A binder at this site has to grip helices covered in charged and polar side chains, with only a little nonpolar surface among them. Acids and bases lie close together, and covering either costs it contact with water. The target is a four-helix bundle copper-binding protein from Bacteroidota, and the binder is an antibody Fv. However plausible they seem, all structures and binding effects described here are computed, not measured.

Target sequence: MNQTHQHDNSQNKDLLSILAQCADECDTCFDACLDNERTDALTKAIRLCRDCAKICRVTASFVASNSEVAKQVVSLCADICKKCAEVCSQDTDIEKETMHCAKICRDCEEACRSYK

Starting design: VH: QVQLQQSDAELVKPGASVKISCKASGYTRKNYDIHWVKQKPEQGLEWIGYIIVENGFTKYNEKFKGKATLTADKSSSTAYMQLNSLTSEDSAVYFCKMRLVDYWGQGTTLTVSS VL: DIVMTQSQKFMSTSLGNRVSVTCKASQNVEKNLAWFQQKPGQSPKTLIYSASKRESGVPDRFTGSGSGTDFTLTINNVQSEDLAEYFCQQFYSTVDTFGGGTKLEIK

In silico complex, binder last:
Amino acid sequence: MNQTHQHDNSQNKDLLSILAQCADECDTCFDACLDNERTDALTKAIRLCRDCAKICRVTASFVASNSEVAKQVVSLCADICKKCAEVCSQDTDIEKETMHCAKICRDCEEACRSYK
Amino acid sequence: QVQLQQSDAELVKPGASVKISCKASGYTRKNYDIHWVKQKPEQGLEWIGYIIVENGFTKYNEKFKGKATLTADKSSSTAYMQLNSLTSEDSAVYFCKMRLVDYWGQGTTLTVSS
Amino acid sequence: DIVMTQSQKFMSTSLGNRVSVTCKASQNVEKNLAWFQQKPGQSPKTLIYSASKRESGVPDRFTGSGSGTDFTLTINNVQSEDLAEYFCQQFYSTVDTFGGGTKLEIK
Repeated sequence: MNQTHQHDNSQNKDLLSILAQCADECDTCFDACLDNERTDALTKAIRLCRDCAKICRVTASFVASNSEVAKQVVSLCADICKKCAEVCSQDTDIEKETMHCAKICRDCEEACRSYK
Repeated sequence: QVQLQQSDAELVKPGASVKISCKASGYTRKNYDIHWVKQKPEQGLEWIGYIIVENGFTKYNEKFKGKATLTADKSSSTAYMQLNSLTSEDSAVYFCKMRLVDYWGQGTTLTVSS
Repeated sequence: DIVMTQSQKFMSTSLGNRVSVTCKASQNVEKNLAWFQQKPGQSPKTLIYSASKRESGVPDRFTGSGSGTDFTLTINNVQSEDLAEYFCQQFYSTVDTFGGGTKLEIK
């Protein structure tokens, strides 16, 4: 006999909160990178911030709805957050916005990895 | 322009609890994080954790879990740190700060005295 | 947790000299490092972020260098107002950590 609602949404509150914040910070970082004089050097960061914002918002929907595939979506979100953080933190010309985005993405990755 | 105003110094007895406030003013972005930092005399700084004021997300240094509780009231732009079960080891200056724009509060001195 | 080590707790120098404050991370933090200055009785303020970028209003005699695990704050032409304690902090991990601090005294 299988229980269909083993997930406790109260345990997911922190995850949903950081997913929302991460999506917003990635959109902010995306826009900041486009205004940078070194935009051509930031192509990877631009693309990853775009993808990370999208996946964070989609992941929040799957988690909040207790989807049977939420674990797989959360795992992908973690991988994208990790890569986004790496690229955002590695450029010596990156502004405070990209450094802050990288930190939030790492916190979001950690929260995703803790999803059971 | 931007200010982080912390509550006044506290003198408390061991075993009590205290709640320190940090009010942000002059800042126009809604989505910001307030960090808390402990500084004991002649010792370094310790990061306690942060709270995202808009949505209440918290991240704690494991050392301070159970000791510190971070909350926020977004309508008043005020973050709070409650410290429980106070001992003399909790006597310190506590700072709040924003990371992105690097504003520090003035510090709140907590003295735990028997 | 990533341990940040400032091996020199105290440094003494004369006006006009160059001093270097060092900071070592126990793990690679890339360029996710900041330097803070705290004058007696004051709140800390950021001097350097992203290992080498000066905060607005910070004199150019303050420079940061390094990446990975070994970082240096260099103060050229030391001035009397540089009497302070200097801390490094890493932002790489999800748990922020600070160095133990280096107090600069000016003869």

Numbering is sequential along each chain, not by an antibody scheme. At the start, the heavy chain reaches target residues from Asp14 to Glu25, the light chain covers the loop around target Ile94, and both meet the target helix carrying Lys96 through Glu110.

The first variant makes the light-chain swap Asn32Met in CDR-L1, where asparagine only grazes target Ser89, Met99 and Arg106. The calculation favors it, and it becomes the best design so far. Methionine settles against target Ser89 and Met99, probably because its longer, nonpolar side chain fills space that the amide leaves open.

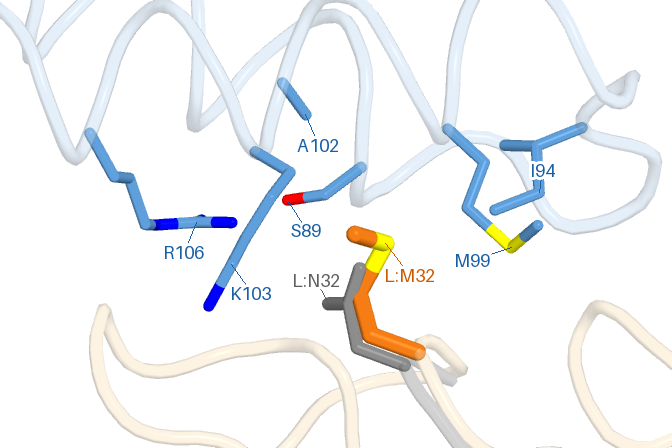
Light-chain Asn32Met is shown near target Ser89, Met99 and Arg106, with the old side chain gray, the new one orange and target residues blue. Only one of the repeated predictions is pictured each time, with dashes for its possible hydrogen bonds; the discussion ignores those that don't recur across predictions.

Next come light-chain Ser50Arg, Phe91Ile and Ser93Ala. Ser50 rests on target Ile94 and hydrogen-bonds to its backbone, Phe91 brushes target Met99 and Lys103, and Ser93 bonds through its backbone to that lysine. This variant is disfavored against the best design so far. Arg50 bonds instead to target Thr98 and the backbone of Cys88 and Ser89, Ile91 meets target Met99, and Ala93 keeps the backbone bond. Losing the fit at target Ile94 may matter, but no swap is isolated.

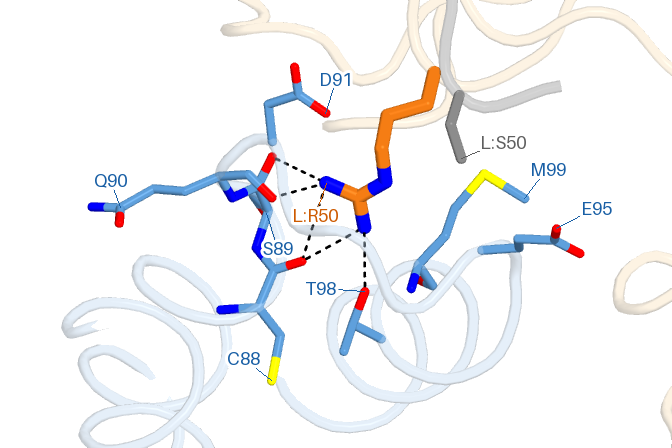
Light-chain Ser50Arg is shown with target Cys88, Ser89, Thr98 and Met99.

Heavy-chain Phe57Thr is combined with light-chain Ser93Asp and Asp96Met. Phe57, in CDR-H2, lies across target Asp14, Ser17 and Ile18, while Ser93 and Asp96 hold target Lys103 by a backbone hydrogen bond and a salt bridge, respectively. The result is strongly disfavored. The antibody docks differently, with Thr57 just reaching target Asp24 and neither light-chain position in steady contact. Removing both a broad ring and the lysine's counter-charge plausibly undermines the original placement.

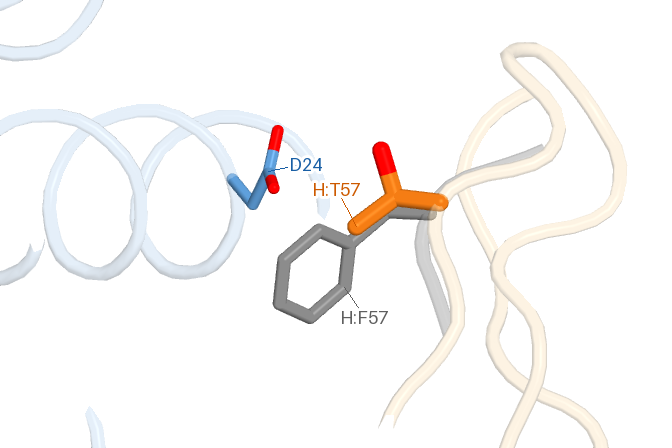
Heavy-chain Phe57Thr is shown near target Asp24, with the old binder laid onto the new pose.

Another variant joins heavy-chain Leu100Pro to light-chain Glu30Tyr and Thr94Ser. Leu100 touches target Lys96, Glu97 and His100; Glu30 bonds to target Ser89, Gln90 and Arg106; Thr94 engages target Lys103, Arg106, Asp107 and Glu110. The calculation is essentially indifferent, so nothing is kept. Pro100 retains target His100, Tyr30 lies against target Ser89 and Gln90, and Ser94 keeps only a backbone bond to target Lys103. New contacts, such as heavy-chain Asp33 with target His100, may offset the losses.

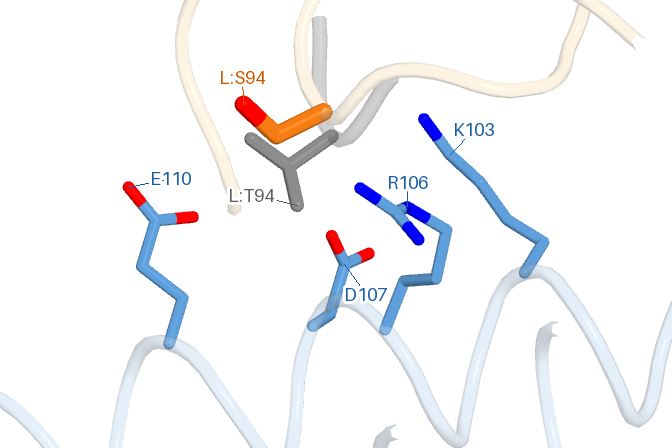
Light-chain Thr94Ser is shown with target Lys103, Arg106, Asp107 and Glu110.

Light-chain Glu30Arg, Val95Met and Asp96Pro replace the acids paired with target Arg106 and Lys103, along with a valine that skims that lysine. The calculation strongly disfavors the set and finds no reliable placement for the antibody. New contacts cannot be read, but lost charge pairing and a proline constraining CDR-L3 are reasonable suspects.

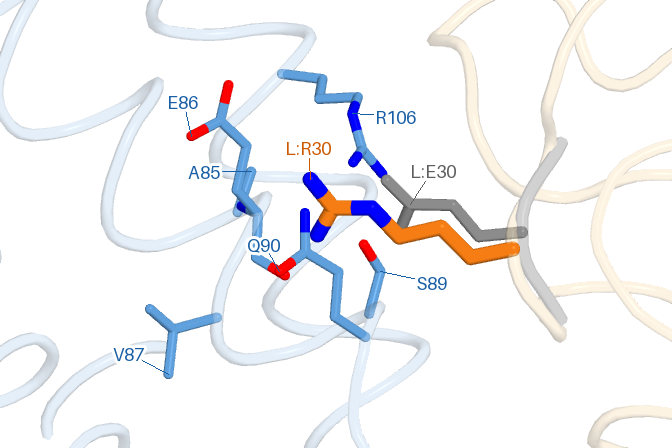
Light-chain Glu30Arg is shown near target Ser89, Gln90 and Arg106, with the variant laid onto the earlier design's pose.

Light-chain Lys31Asn changes a CDR-L1 residue that leans on Thr92 in the target loop. It is disfavored. Asparagine makes only glancing contact along the loop, and hydrogen bonds disappear from heavy-chain Asn31 to target Asp24 and from light-chain Thr94 to target Lys103. Lysine's reach probably helps seat this edge of the interface.

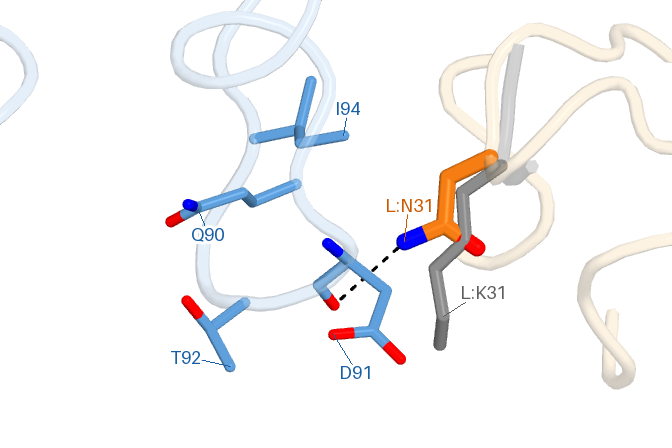
Light-chain Lys31Asn is shown with target Gln90, Asp91, Thr92 and Ile94.

Heavy-chain Phe57Tyr adds a hydroxyl to the ring covering target Asp14, Ser17 and Ile18. Neither favored nor disfavored, it is set aside. Tyrosine covers the same residues, suggesting that the ring does the work.

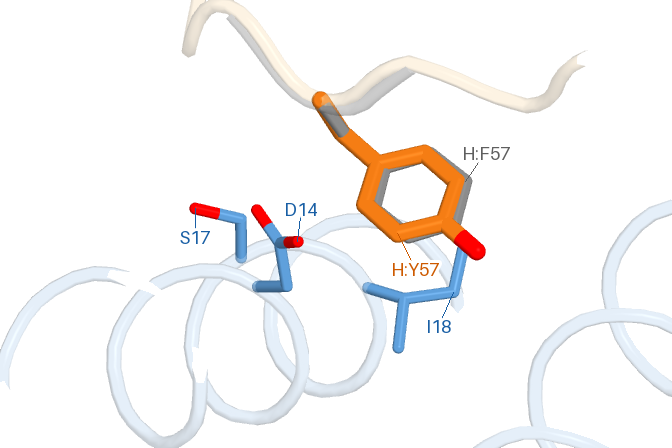
Heavy-chain Phe57Tyr is shown with target Asp14, Ser17 and Ile18.

Nearby, heavy-chain Asn55Leu replaces an amide that touches target Ser17 and hydrogen-bonds to its backbone. The calculation disfavors this swap. Leucine contacts target Ser17 and Gln21 without that bond, and light-chain Ser50 stops packing against target Ile94. Added nonpolar contact apparently fails to repay the lost interactions.

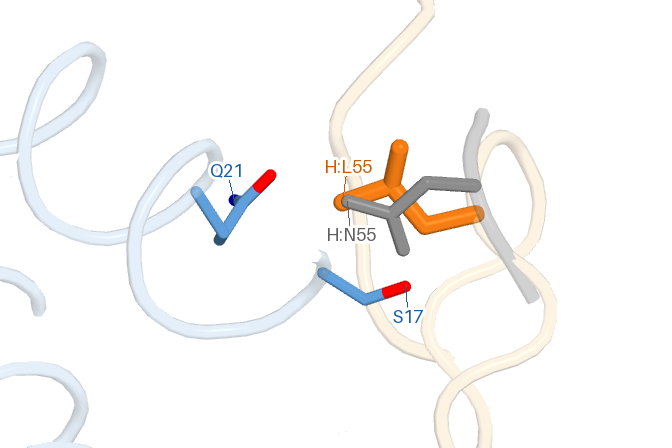
Heavy-chain Asn55Leu is shown with target Ser17 and Gln21.

Heavy-chain Leu100Lys comes with light-chain Lys31Glu and Met32Gln. The leucine lies against target Lys96, Glu97 and His100, the lysine against target Thr92, and the methionine against target Ser89 and Met99. This combination is strongly disfavored, and no trustworthy complex emerges. Making nonpolar contacts polar while reversing a charge beside an acidic loop could explain it, though the effects cannot be separated.

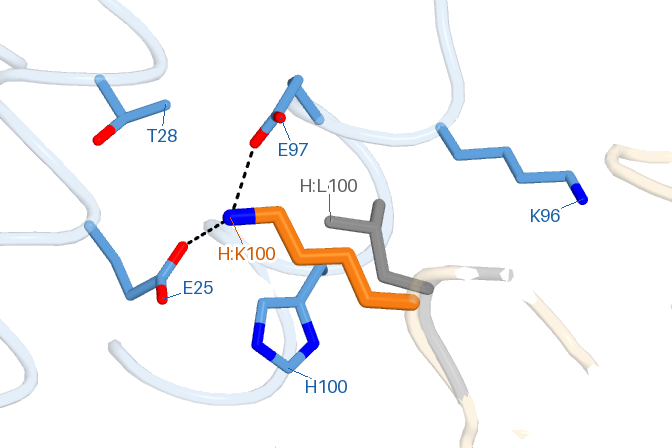
Heavy-chain Leu100Lys is shown with target Lys96, Glu97 and His100.

The next variant carries heavy-chain Asn55Ala with light-chain Lys53Arg and Phe91Arg. Beforehand, Asn55 bonds to target Ser17, Lys53 pairs with target Glu95, and Phe91 lightly touches target Met99 and Lys103. The calculation strongly disfavors it. Ala55 bonds to target Ser17 through its backbone, and Arg53 keeps the salt bridge while adding target Asp93, but Arg91 finds no steady partner. An unpaired charge near the target's methionine and lysine may outweigh the added contacts.

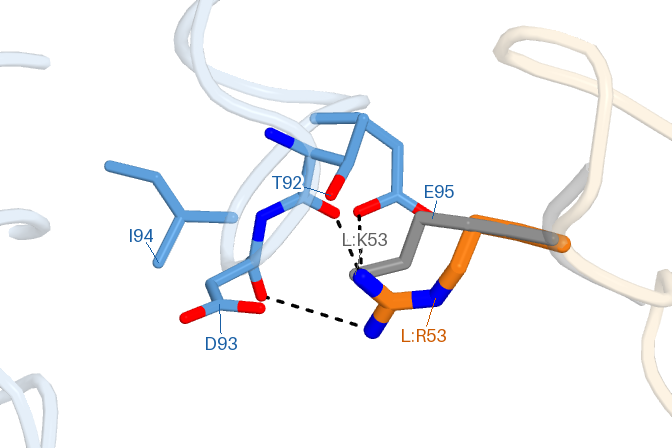
Light-chain Lys53Arg is shown with target Asp93, Ile94 and Glu95.

Heavy-chain Ile52Phe and Asn55Lys accompany light-chain Glu55Ala. The original residues respectively touch target Gln21, bond to target Ser17 and form a salt bridge with target Lys96. Together the swaps are strongly disfavored. Phe52 reaches target Ile104 as well as Gln21, and heavy-chain Lys55 pairs with target Asp24, but light-chain Ala55 has no steady contact and heavy-chain Asn31 loses target Gln21 and Asp24. The new contacts seem a poor exchange for those given up.

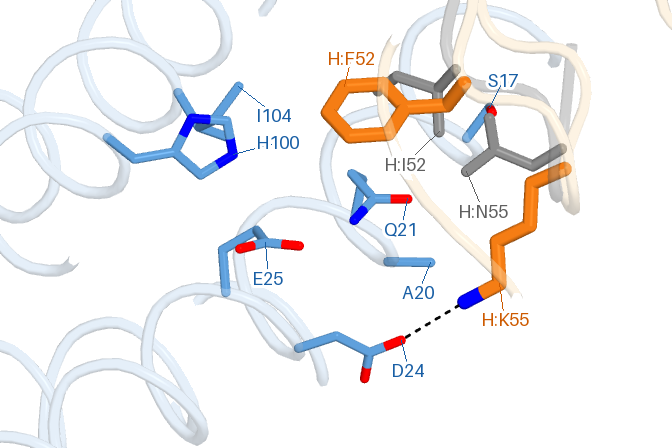
Heavy-chain Ile52Phe and Asn55Lys are shown with target Ser17, Gln21, Asp24 and Ile104.

In the heavy chain, Arg29Ser and Ile52Lys alter an arginine now just brushing target Thr28 and the isoleucine on target Gln21. The calculation shows no clear preference, and the best design so far stands. Ser29 makes no steady contact, while Lys52 still rests on target Gln21, presumably through its hydrocarbon stem. Heavy-chain Arg99 gains salt bridges to target Glu25 and Glu97, perhaps balancing contacts lost by heavy-chain Asn31 and Tyr50.

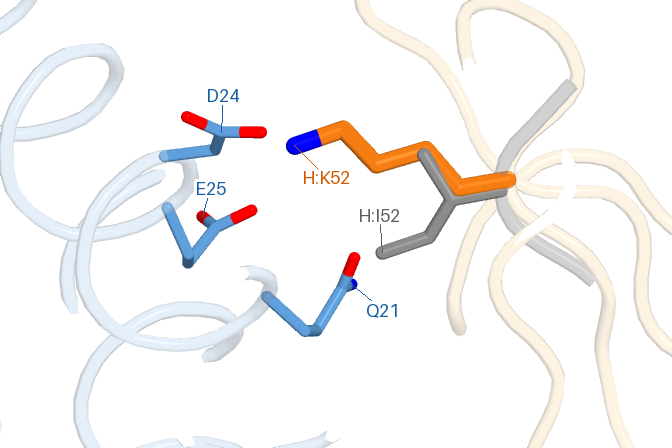
Heavy-chain Ile52Lys is shown near target Gln21, Asp24 and Glu25, with the old binder laid onto the new pose.

Light-chain Tyr49Thr and Phe91Trp shrink a framework residue lying against target Lys96 and enlarge the ring grazing target Met99 and Lys103. The pair is strongly disfavored. Trp91 presses on target Met99, but Thr49 scarcely reaches target Glu95, and light-chain Ser50 loses its packing with target Ile94. Either uncovering the lysine or crowding by tryptophan could be responsible.

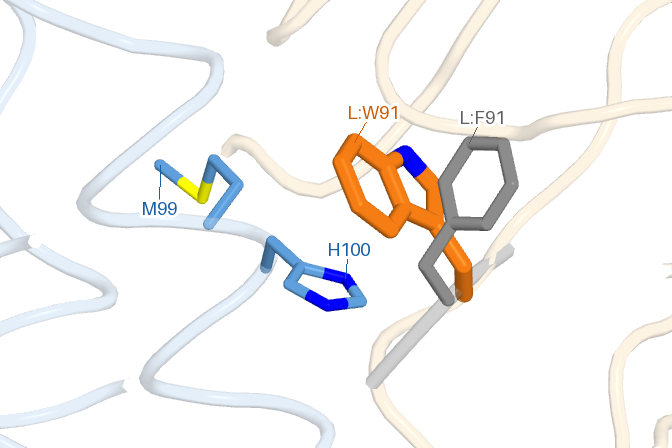
Light-chain Phe91Trp is shown with target Met99 and His100.

Heavy-chain Phe57Val puts a small branched side chain where the ring spans target Asp14, Ser17 and Ile18. It is disfavored by the calculation. Valine retains only target Ser17, and other contacts rearrange, including loss of the heavy-chain Asn55 hydrogen bond. Since tyrosine is tolerated, this patch appears to need aromatic breadth.

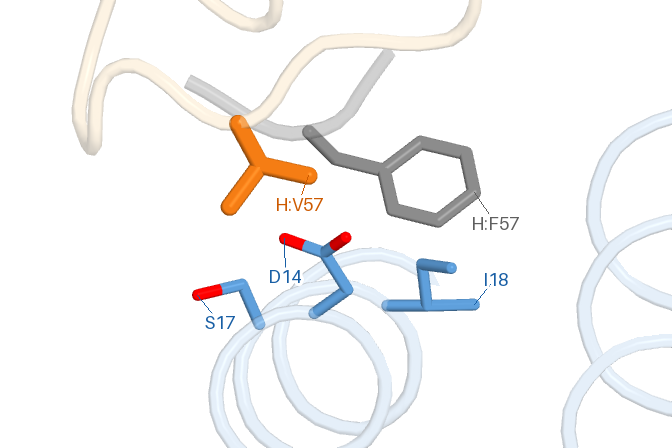
Heavy-chain Phe57Val is shown with target Asp14, Ser17 and Ile18.

Heavy-chain Phe57Tyr and light-chain Glu30Tyr return alongside light-chain Tyr92Pro. Phe57 covers the same patch, Glu30 bonds to target Ser89, Gln90 and Arg106, and Tyr92 leans on that arginine. The calculation favors this variant, making it the best design so far. Tyr57 keeps the patch, Tyr30 rests on target Ser89, and Pro92 bonds through its backbone to target Arg106. Heavy-chain Arg99 also leaves the like charge of target Lys103 and pairs with target Glu25. Proline may shape CDR-L3 usefully, since both tyrosine swaps appear earlier without gain, but it is never tested alone.

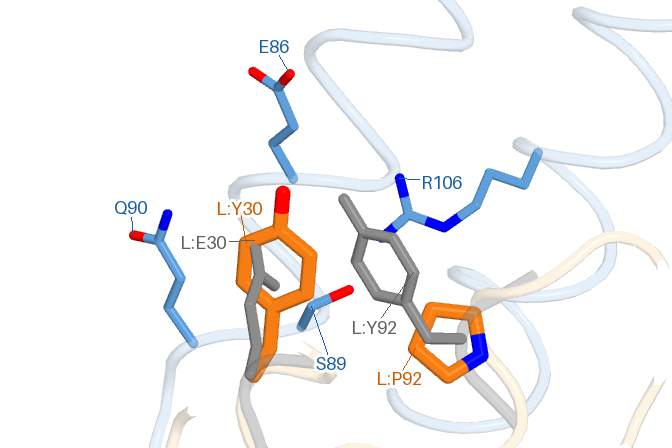
Light-chain Glu30Tyr and Tyr92Pro are shown with target Glu86, Ser89, Gln90 and Arg106.

On that background, heavy-chain Val53Leu changes a residue without steady target contact, and light-chain Glu55Asp shortens the acid paired with target Lys96. The variant is favored, and both swaps carry forward. Leu53 remains out of steady contact and Asp55 keeps the salt bridge. Heavy-chain Asp33 gains packing against target His100, while heavy-chain Arg99 and Asp102 lose salt bridges to target Glu25 and Lys96, respectively. These contacts do not explain the gain.

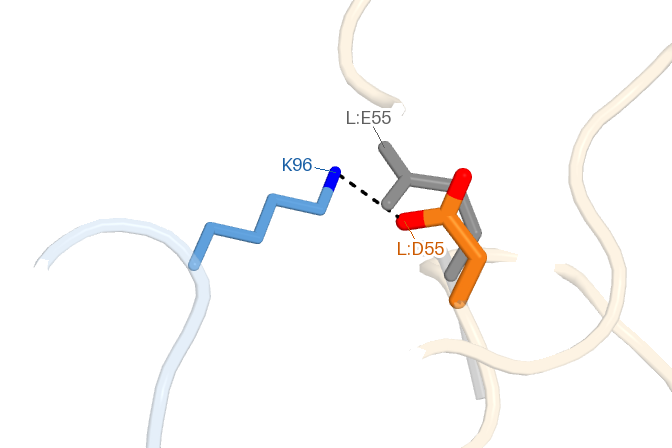
Light-chain Glu55Asp is shown with target Lys96.

Heavy-chain Tyr50Met is then tried with light-chain Tyr30Leu and Asp55Trp. Tyr50 touches and hydrogen-bonds to target Asp107, Tyr30 covers target Ser89 and Gln90, and Asp55 pairs with target Lys96. The calculation disfavors the combination. Leu30 preserves its contacts, but Met50 has no steady partner and Trp55 lies against the lysine without balancing its charge. The lost polar interactions are a likely cost.

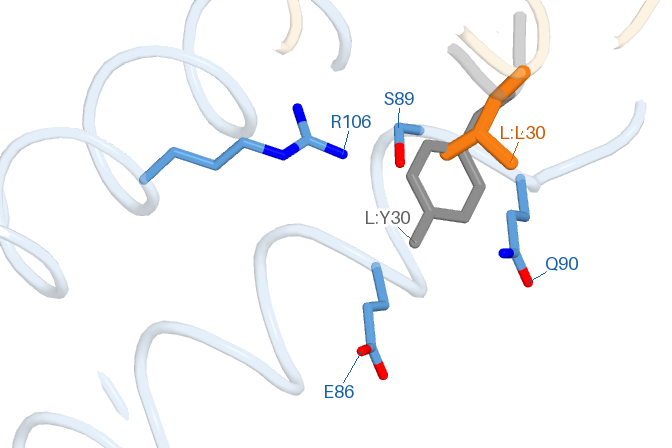
Light-chain Tyr30Leu is shown with target Glu86, Ser89, Gln90 and Arg106.

The best design overall carries heavy-chain Val53Leu and Phe57Tyr with light-chain Glu30Tyr, Asn32Met, Glu55Asp and Tyr92Pro. The calculation strongly favors it over the start and models its interface with confidence.

Final design: VH: QVQLQQSDAELVKPGASVKISCKASGYTRKNYDIHWVKQKPEQGLEWIGYIILENGYTKYNEKFKGKATLTADKSSSTAYMQLNSLTSEDSAVYFCKMRLVDYWGQGTTLTVSS VL: DIVMTQSQKFMSTSLGNRVSVTCKASQNVYKMLAWFQQKPGQSPKTLIYSASKRDSGVPDRFTGSGSGTDFTLTINNVQSEDLAEYFCQQFPSTVDTFGGGTKLEIK

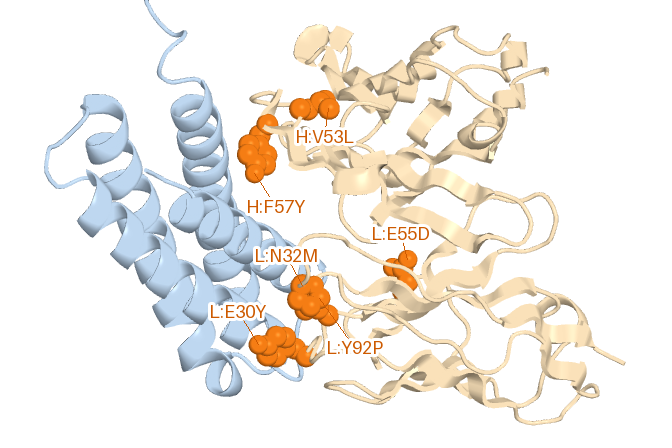
The whole final complex is shown with the target pale blue, the binder pale orange and side chains that differ from the start as orange spheres.

For this target, the predictions favor nonpolar packing framed by matched charges and hydrogen bonds. Single swaps give the clearest guidance: methionine at light-chain 32 against target Met99, an aromatic ring at heavy-chain 57 across target Asp14, Ser17 and Ile18, asparagine at heavy-chain 55 for the target Ser17 backbone, and lysine at light-chain 31 reaching target Thr92.

Less directly, the predictions favor acids at light-chain 55 and 96 facing target Lys96 and Lys103, and tyrosines at light-chain 49 and heavy-chain 50 against target Lys96 and Asp107. Light-chain Tyr30 and Pro92 and heavy-chain Leu53 are supported only within their combinations. Avoid shrinking the ring at heavy-chain 57 or stripping the target lysines of their acidic partners, and be wary of replacing light-chain Phe91, since every variant that does so is disfavored.